# Substitutions in a nanobody against an Lrp/AsnC family regulator

A loop glutamate, reached by both CDR1 and CDR2 of the starting nanobody, marked the site on this Lrp/AsnC family transcriptional regulator from Kordiimonas. All structures and binding effects described here were computed, not measured.

Target: MSSGDSIDNKILALLRENARMPLTEISKRINRSRTAVQARIHKLETTGVIKGYTILQTPYESDQITAIITVYLHERLSPEGVVDELKQLPEIRTCYQVSGDADLVIEIAQVAHDRIQEICKMLWDHENVRLTETVFIMNSLINN

Starting nanobody: EVQLVESGGGLVQAGGSLRLSCVASGITVSGRKMAWYRQPPGNERDWVATIGKSKTYYADSVKGRFTVSRDNAKNTLYLQMNSLEPEDTATYYCWDQRNQIWGQGTLVTVSS

Predicted starting complex, target first:
Amino acid sequence: MSSGDSIDNKILALLRENARMPLTEISKRINRSRTAVQARIHKLETTGVIKGYTILQTPYESDQITAIITVYLHERLSPEGVVDELKQLPEIRTCYQVSGDADLVIEIAQVAHDRIQEICKMLWDHENVRLTETVFIMNSLINN
Amino acid sequence: EVQLVESGGGLVQAGGSLRLSCVASGITVSGRKMAWYRQPPGNERDWVATIGKSKTYYADSVKGRFTVSRDNAKNTLYLQMNSLEPEDTATYYCWDQRNQIWGQGTLVTVSS
């Protein structure tokens, strides 16, 4: 808790809003000297609370998720064989083990439709896979 | 062309036994994941059993009573049904999931 005080949280909030905000403006908004703000930011960086800075850009088309596959297993508690095969595929962005009727939910990066069908056939060949359901993403309406 | 042809259905009394066959062409059943489904009259198609390369799986309603097997030389899948109950009355289908192909089905009627 030693670095989680209200001043550090205010600095973090301002930097989330605008990472290029000048020290003079941060100082004004939180009513602290520029030297104090600079020292606090330096400490947040060196302790790893601020891991770095990046930009928001239009995602590369190849990184967008375009399909979701839901997998139903015969042995729900033994997904390892299926998951190990999925790990070998660069198109798989995420594989969740989920509650409810389904067992796995897989998010697939943008690839040719034939490649999605190949992935489905690999899943169908696995003896622990009972059923799959594939949906294609028509639009991404909220990206946080 | 992949075809699956079921046979062996018929009328049987409760407690009896029946063996269904599914002859495949266009694919080899050896080592291949294949399944049996059934459709009771007026109802949806229900999963019955799956035979994979190394394991076999059964729906809870048929465990201990039904056995799936294959004869690789005849390229044929079997479903041995024992201790049949009137609730087992259905059209039975074999299914090749890889190609999404169903057979025509064979009717099993279990009388009380």

Numbering is sequential along each chain and follows no antibody scheme. H74, E75 and residues 121–130 belong to the target; all others named belong to the binder. The site comprised helical K121, W124 and D125, strand residue R130, and loop residues H74, E75, H126, E127 and V129. Each mutant was made from, and compared with, the best design so far, called the baseline.

## S54T and R98H

In CDR2, S54 hydrogen-bonded to target E127. In CDR3, R98 lay against K121 and D125, bonding to the former's backbone and forming a salt bridge with the latter. Together, the substitutions strengthened predicted binding and entered the baseline. T54 preserved serine's bonds, while H98 kept the packing and hydrogen-bonded to D125. These contacts did not explain the gain.

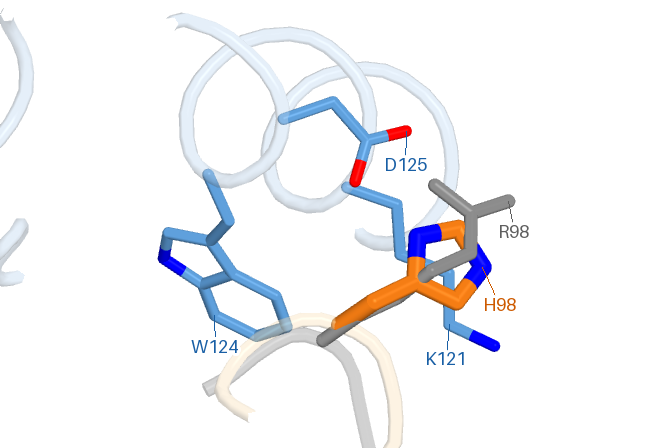
R98H beside target K121, W124 and D125, with the old side chain gray, the new one orange and target residues blue. The close-ups each come from a single predicted structure, whose polar contacts are dashed; the text follows the consensus of the predictions, so the two can differ.

## T50S and H98S

T50, in CDR2, touched and hydrogen-bonded to target H74, while H98 contacted K121 and D125. With both serines present, modelled binding appeared greatly diminished. No reliable arrangement of the complex emerged, perhaps because both shorter side chains offered less packing surface.

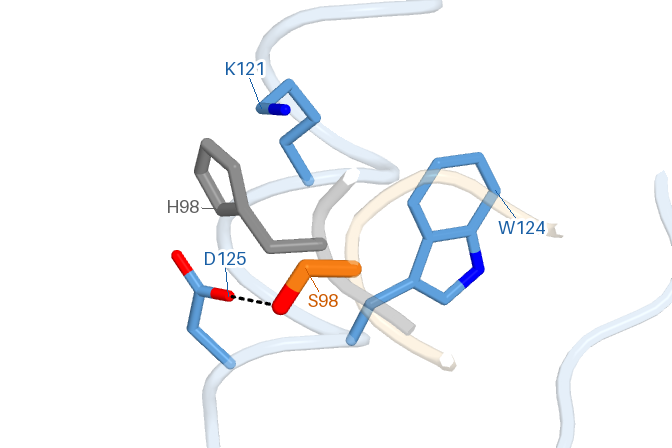
H98S beside target K121, W124 and D125.

## G52H and Y57G

Within CDR2, G52 grazed target E127 and Y57 rested against H74 and E75. Binding of this mutant was expected to fall far below the baseline's. It could not be placed with confidence; loss of the ring or crowding at position 52 may have been responsible.

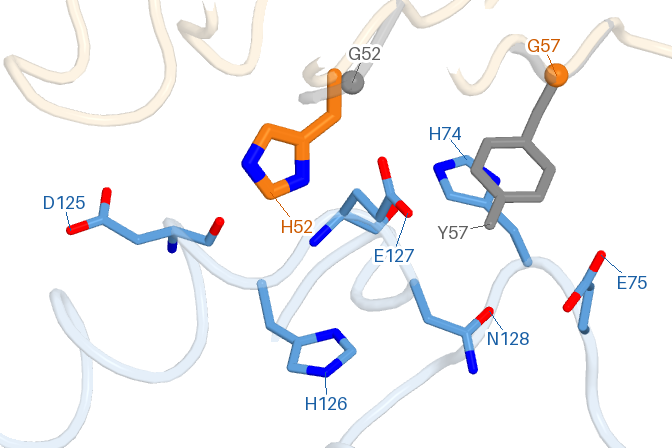
Y57G and G52H, overlaid on the baseline pose, near target H74, E75 and E127.

## T54S and Y57G

T54 hydrogen-bonded to target E127, and Y57 covered H74 and E75. Following these substitutions, the complex was predicted to be much less stable. Its geometry was uncertain. Because S54 had been accommodated in the starting design, removal of the ring was the likelier cause.

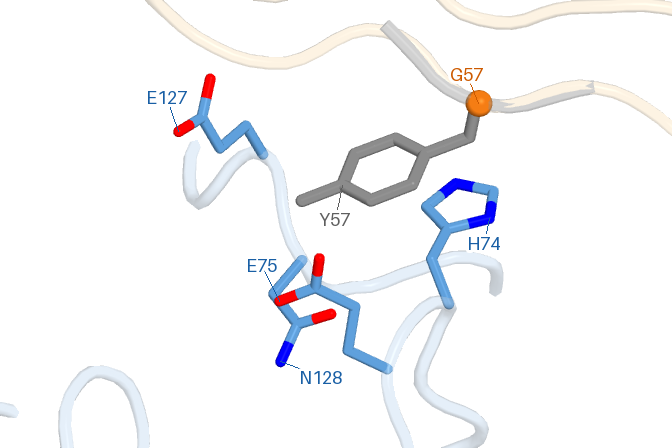
Y57G, overlaid on the baseline pose, near target H74 and E75.

## K33N and G52T

In CDR1, K33 bonded to the target backbone at W124, H126 and V129 and leaned on E127, which G52 only brushed. The mutant was expected to bind more tightly and became the baseline.

N33 bonded to the backbone of W124, D125 and H126, while T52 packed against and hydrogen-bonded to E127. T54 gained packing on E127, Y57 a bond to E75, and Q97 a bond to the W124 backbone. T50 lost its bond to H74, and the K53 and K55 backbones lost theirs to E127. Short polar side chains may have fitted this stretch more closely, although neither substitution was tested alone.

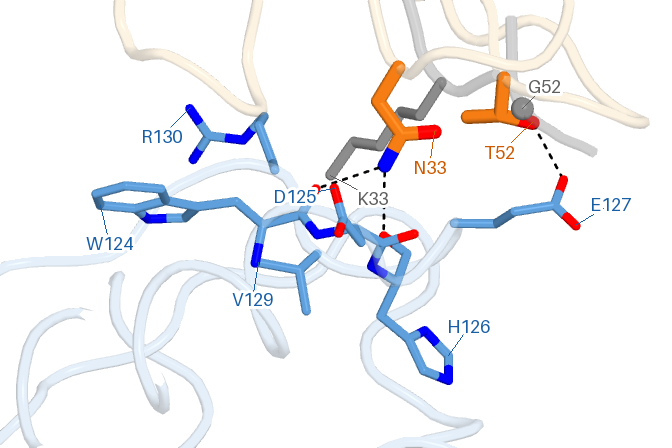
K33N and G52T near target W124, D125, H126 and E127.

## Y57F and W95F

Y57 lay against target H74 and E75, hydrogen-bonding to the latter; W95, in CDR3, scarcely reached R130. The computed effect was stronger binding, and both substitutions were carried forward. F57 kept the packing without the bond, and F95 made no persistent target contact. The tyrosine hydroxyl therefore seemed dispensable, but the source of the gain was unclear.

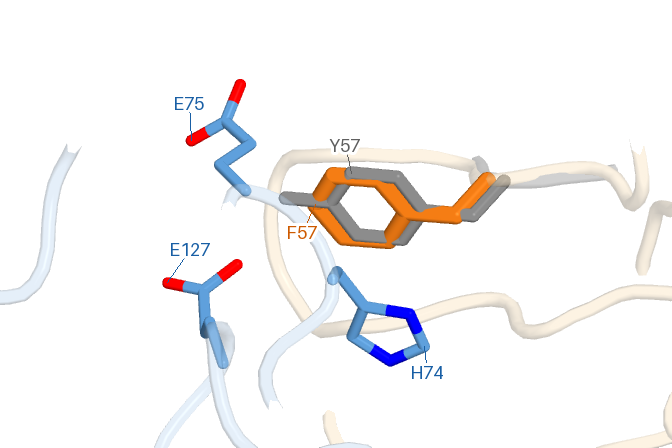
Y57F near target H74, E75 and E127.

## N33K and F57Y

N33 bonded to the target backbone from W124 to H126, and F57 rested on H74 and E75. With both reversions present, predicted binding appeared diminished. K33 reached the W124, H126 and V129 backbone, and Y57 regained its E75 bond. Q97 exchanged bonds to the W124 and V129 backbone for one to that of R130, suggesting a less favorable seating of CDR3.

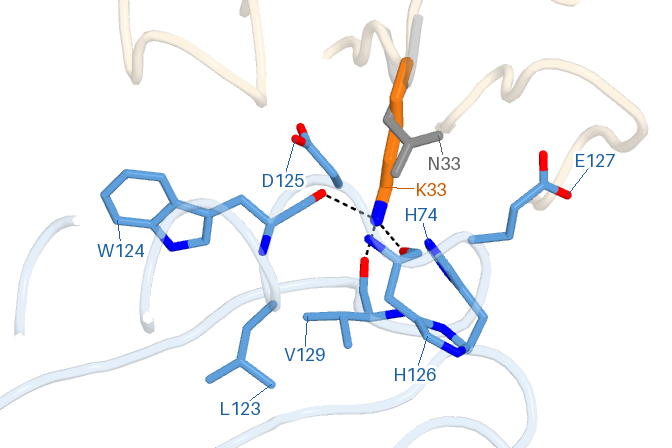
N33K near target W124, D125, H126 and V129.

## N33L and F57N

N33 supplied hydrogen bonds to the target backbone, and F57 a ring against H74 and E75. Binding was expected to decrease sharply from the baseline. No dependable pose resulted, plausibly because leucine's side chain cannot hydrogen-bond and asparagine lacks a broad packing face.

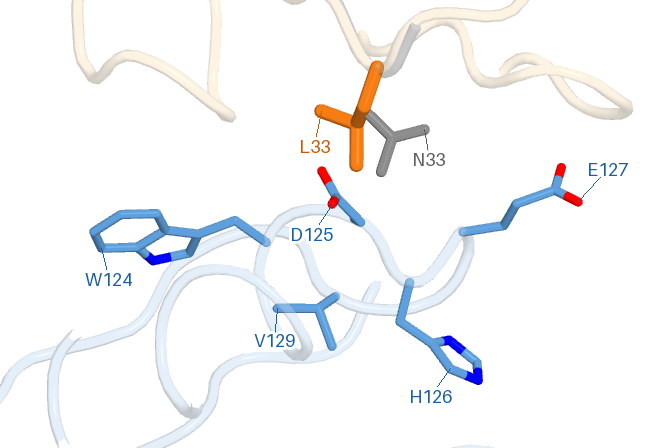
N33L, overlaid on the baseline pose, near target W124, D125 and H126.

## T52N and H98W

T52 packed against and bonded to target E127; H98 touched K121 and bonded to D125. After substitution, the modelled complex was far less stable. Packing persisted, but N52 bonded to the E127 backbone instead, W98 lacked the D125 bond, and T54's backbone released E127. Greater bulk apparently could not compensate for the disturbed hydrogen bonds.

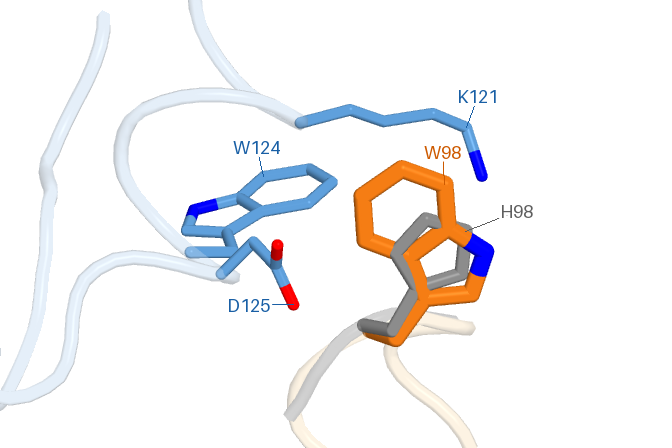
H98W beside target K121, W124 and D125.

## T52R and K55S

T52 engaged target E127, while K55, also in CDR2, formed a salt bridge with E75. This mutant was expected to bind much more weakly than the baseline. Its position on the target was unresolved. Arginine may have been too long for position 52, and serine could not replace lysine's charge.

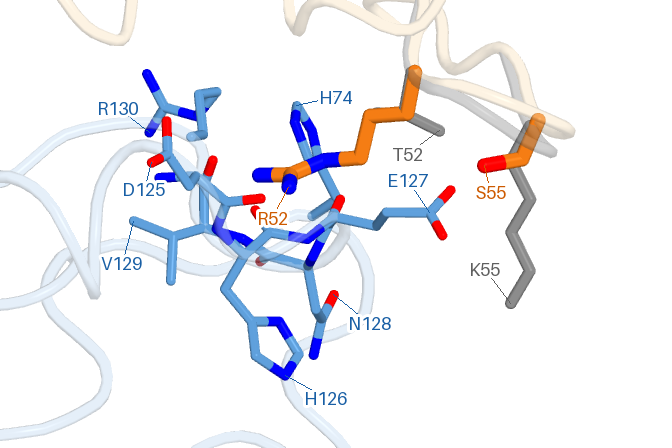
T52R and K55S, overlaid on the baseline pose, near target H74 and E127.

## T50S and K53R

T50 sat against target H74, and K53 of CDR2 lightly touched E127. The pair left predicted binding about the same, and the baseline was retained. S50 nearly lost contact with H74, whereas R53 formed a salt bridge with E127. The effects may have cancelled, or both may have been small.

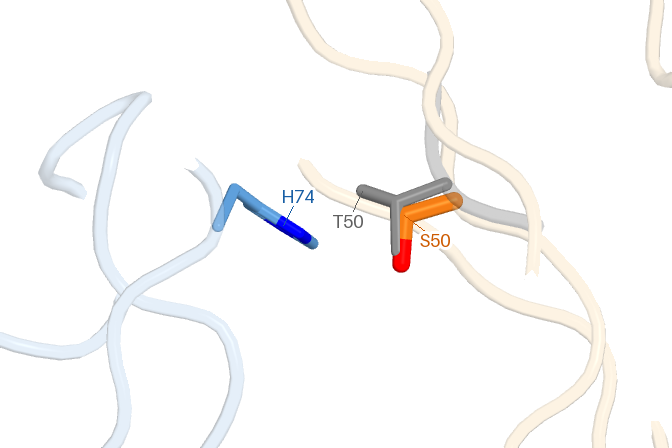
T50S beside target H74.

## T52Y and T54S

Both threonines packed against and hydrogen-bonded to target E127. With these substitutions, computed binding appeared severely reduced. Y52 spread across D125, H126 and E127 and bonded to the D125 backbone, while S54 had no lasting contact. N33 lost its D125 and H126 bonds, and K55 switched from E75 to E127. The large ring probably displaced its neighbors.

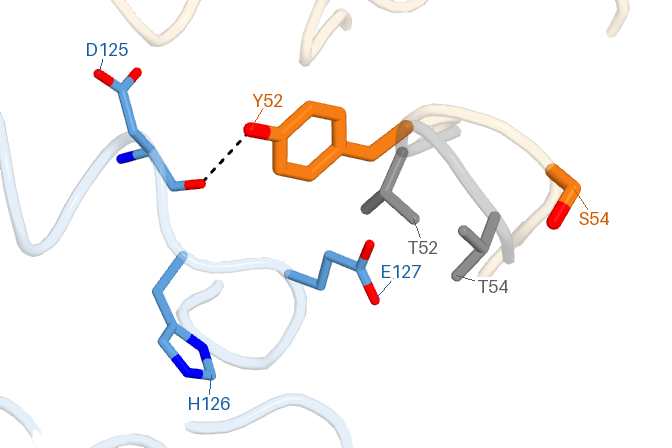
T52Y and T54S near target D125, H126 and E127.

## N33R and F57Y

N33 held the target's W124–H126 backbone, and F57 lay over H74 and E75. Affinity was expected to drop far below the baseline's. No trustworthy pose was found. The earlier mutant pairing K33 with Y57 had suffered less, suggesting that arginine's larger head fitted poorly.

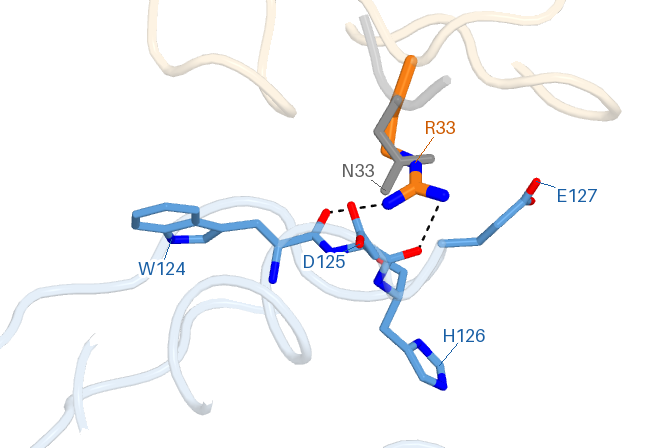
N33R near target W124, D125, H126 and E127.

## N33Q and F57L

The N33 amide met the target backbone, and the F57 ring met H74 and E75. Following their replacement, the predicted complex was much less stable. Its arrangement remained uncertain. Glutamine may have carried the amide too far out, or leucine may have packed less well than a flat ring.

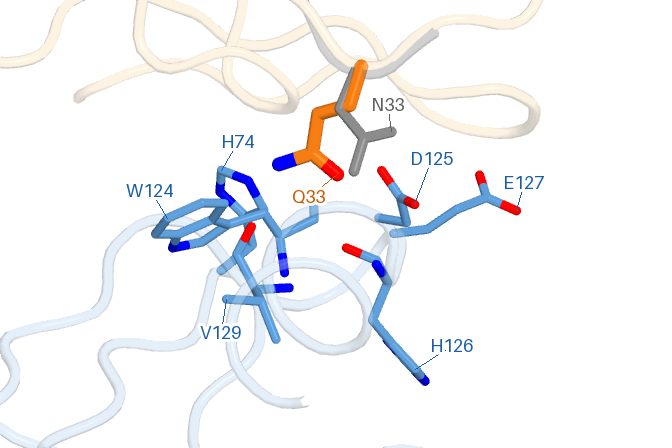
N33Q, overlaid on the baseline pose, near target W124, D125 and H126.

## T50E and T54I

T50 contacted target H74, and T54 bonded to E127 through both backbone and side chain. Much weaker binding than the baseline's was expected. E50 added a hydrogen bond to H74, and the K53 backbone one to E127, but I54 hardly reached E127. Losing the hydroxyl at 54, or adding negative charge near an acidic site, could have outweighed those gains.

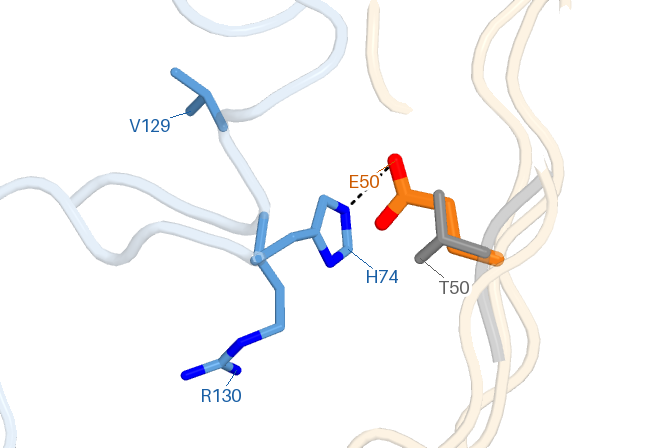
T50E near target H74, V129 and R130.

## N33V and T54I

N33 hydrogen-bonded to the target backbone, and T54 to E127. The substitutions greatly weakened predicted binding. V33 merely rested on D125, and I54 only skimmed E127, consistent with a need for polar groups at one or both positions.

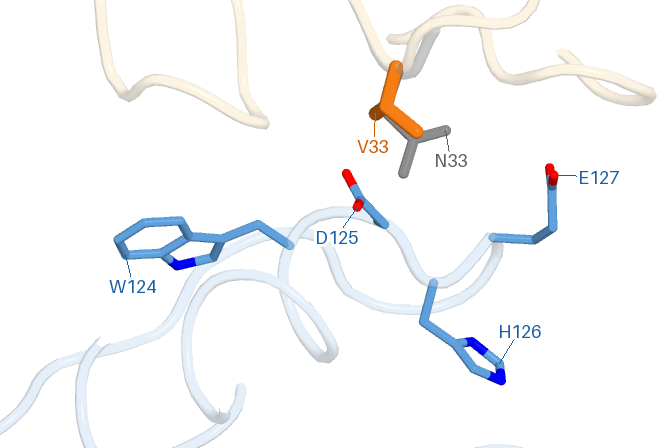
N33V near target W124, D125, H126 and E127.

## N33D and F57W

N33 engaged the target's W124–H126 backbone, while F57 contacted H74 and E75. In this mutant, modelled binding appeared sharply diminished. No convincing pose emerged. Aspartate lacks asparagine's donor group and may have been repelled by D125 and E127, although tryptophan's bulk could also have contributed.

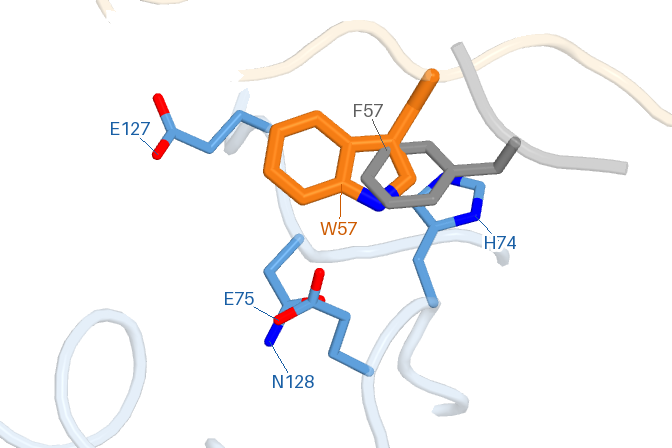
F57W near target H74, E75 and E127.

## N33L and F57W

N33 again began bonded to the target backbone, with F57 against H74 and E75. Binding was expected to decline steeply relative to the baseline. W57 preserved the ring contacts, but L33 only packed against D125 and E127, and T54's backbone lost its E127 bond. The missing hydrogen bonds were a likely cause.

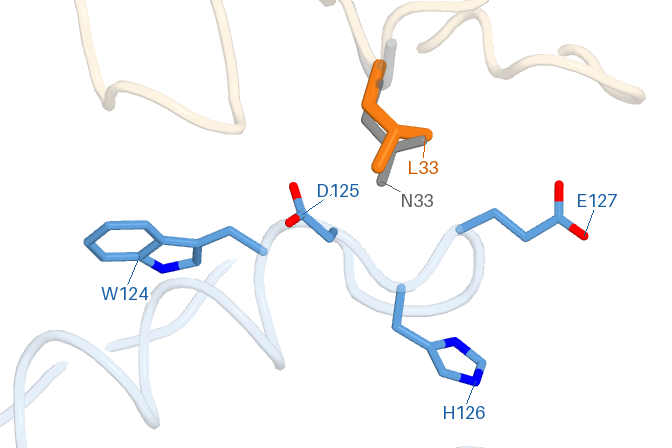
N33L near target W124, D125, H126 and E127.

## K33N, G52T, S54T, Y57F, W95F and R98H combined

The best design was the baseline established by Y57F and W95F. Its interface was confidently modelled, and its predicted binding far exceeded that of the starting nanobody.

Final nanobody: EVQLVESGGGLVQAGGSLRLSCVASGITVSGRNMAWYRQPPGNERDWVATITKTKTFYADSVKGRFTVSRDNAKNTLYLQMNSLEPEDTATYYCFDQHNQIWGQGTLVTVSS

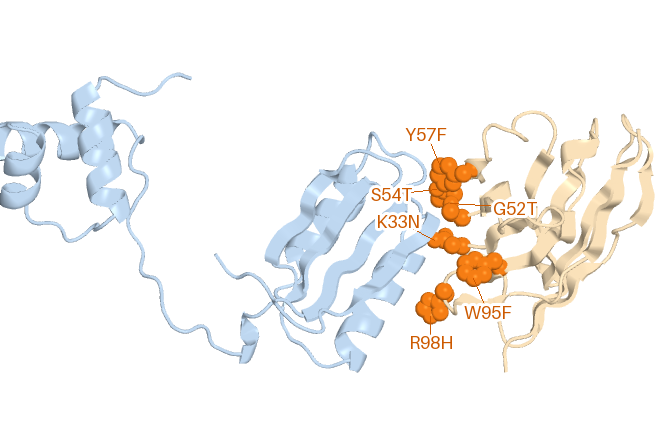
The final complex, with the target pale blue, the binder pale orange and side chains differing from the start as orange spheres.

## What the predictions favored

The predictions favored compact polar side chains facing the target's W124–E127 stretch: asparagine at binder position 33 for backbone hydrogen bonds, and threonines at 52 and 54 for E127. At target H74 and E75, they favored an aromatic ring at 57, phenylalanine in the best design, supported by T50 packing and the K55 salt bridge. Framework W47 covered H74 and R130, Q97 and Q100 lay against W124, and H98 combined packing on the helix with a bond to D125.

Because substitutions came in pairs, individual preferences remained inferences. The changes to avoid appeared to be longer, charged or nonpolar residues at 33, bulk at 52, isoleucine at 54, and loss of the ring at 57. Mutants with serine or tryptophan at 98 also fared poorly, and an added hydrogen bond or salt bridge did not guarantee better predicted binding.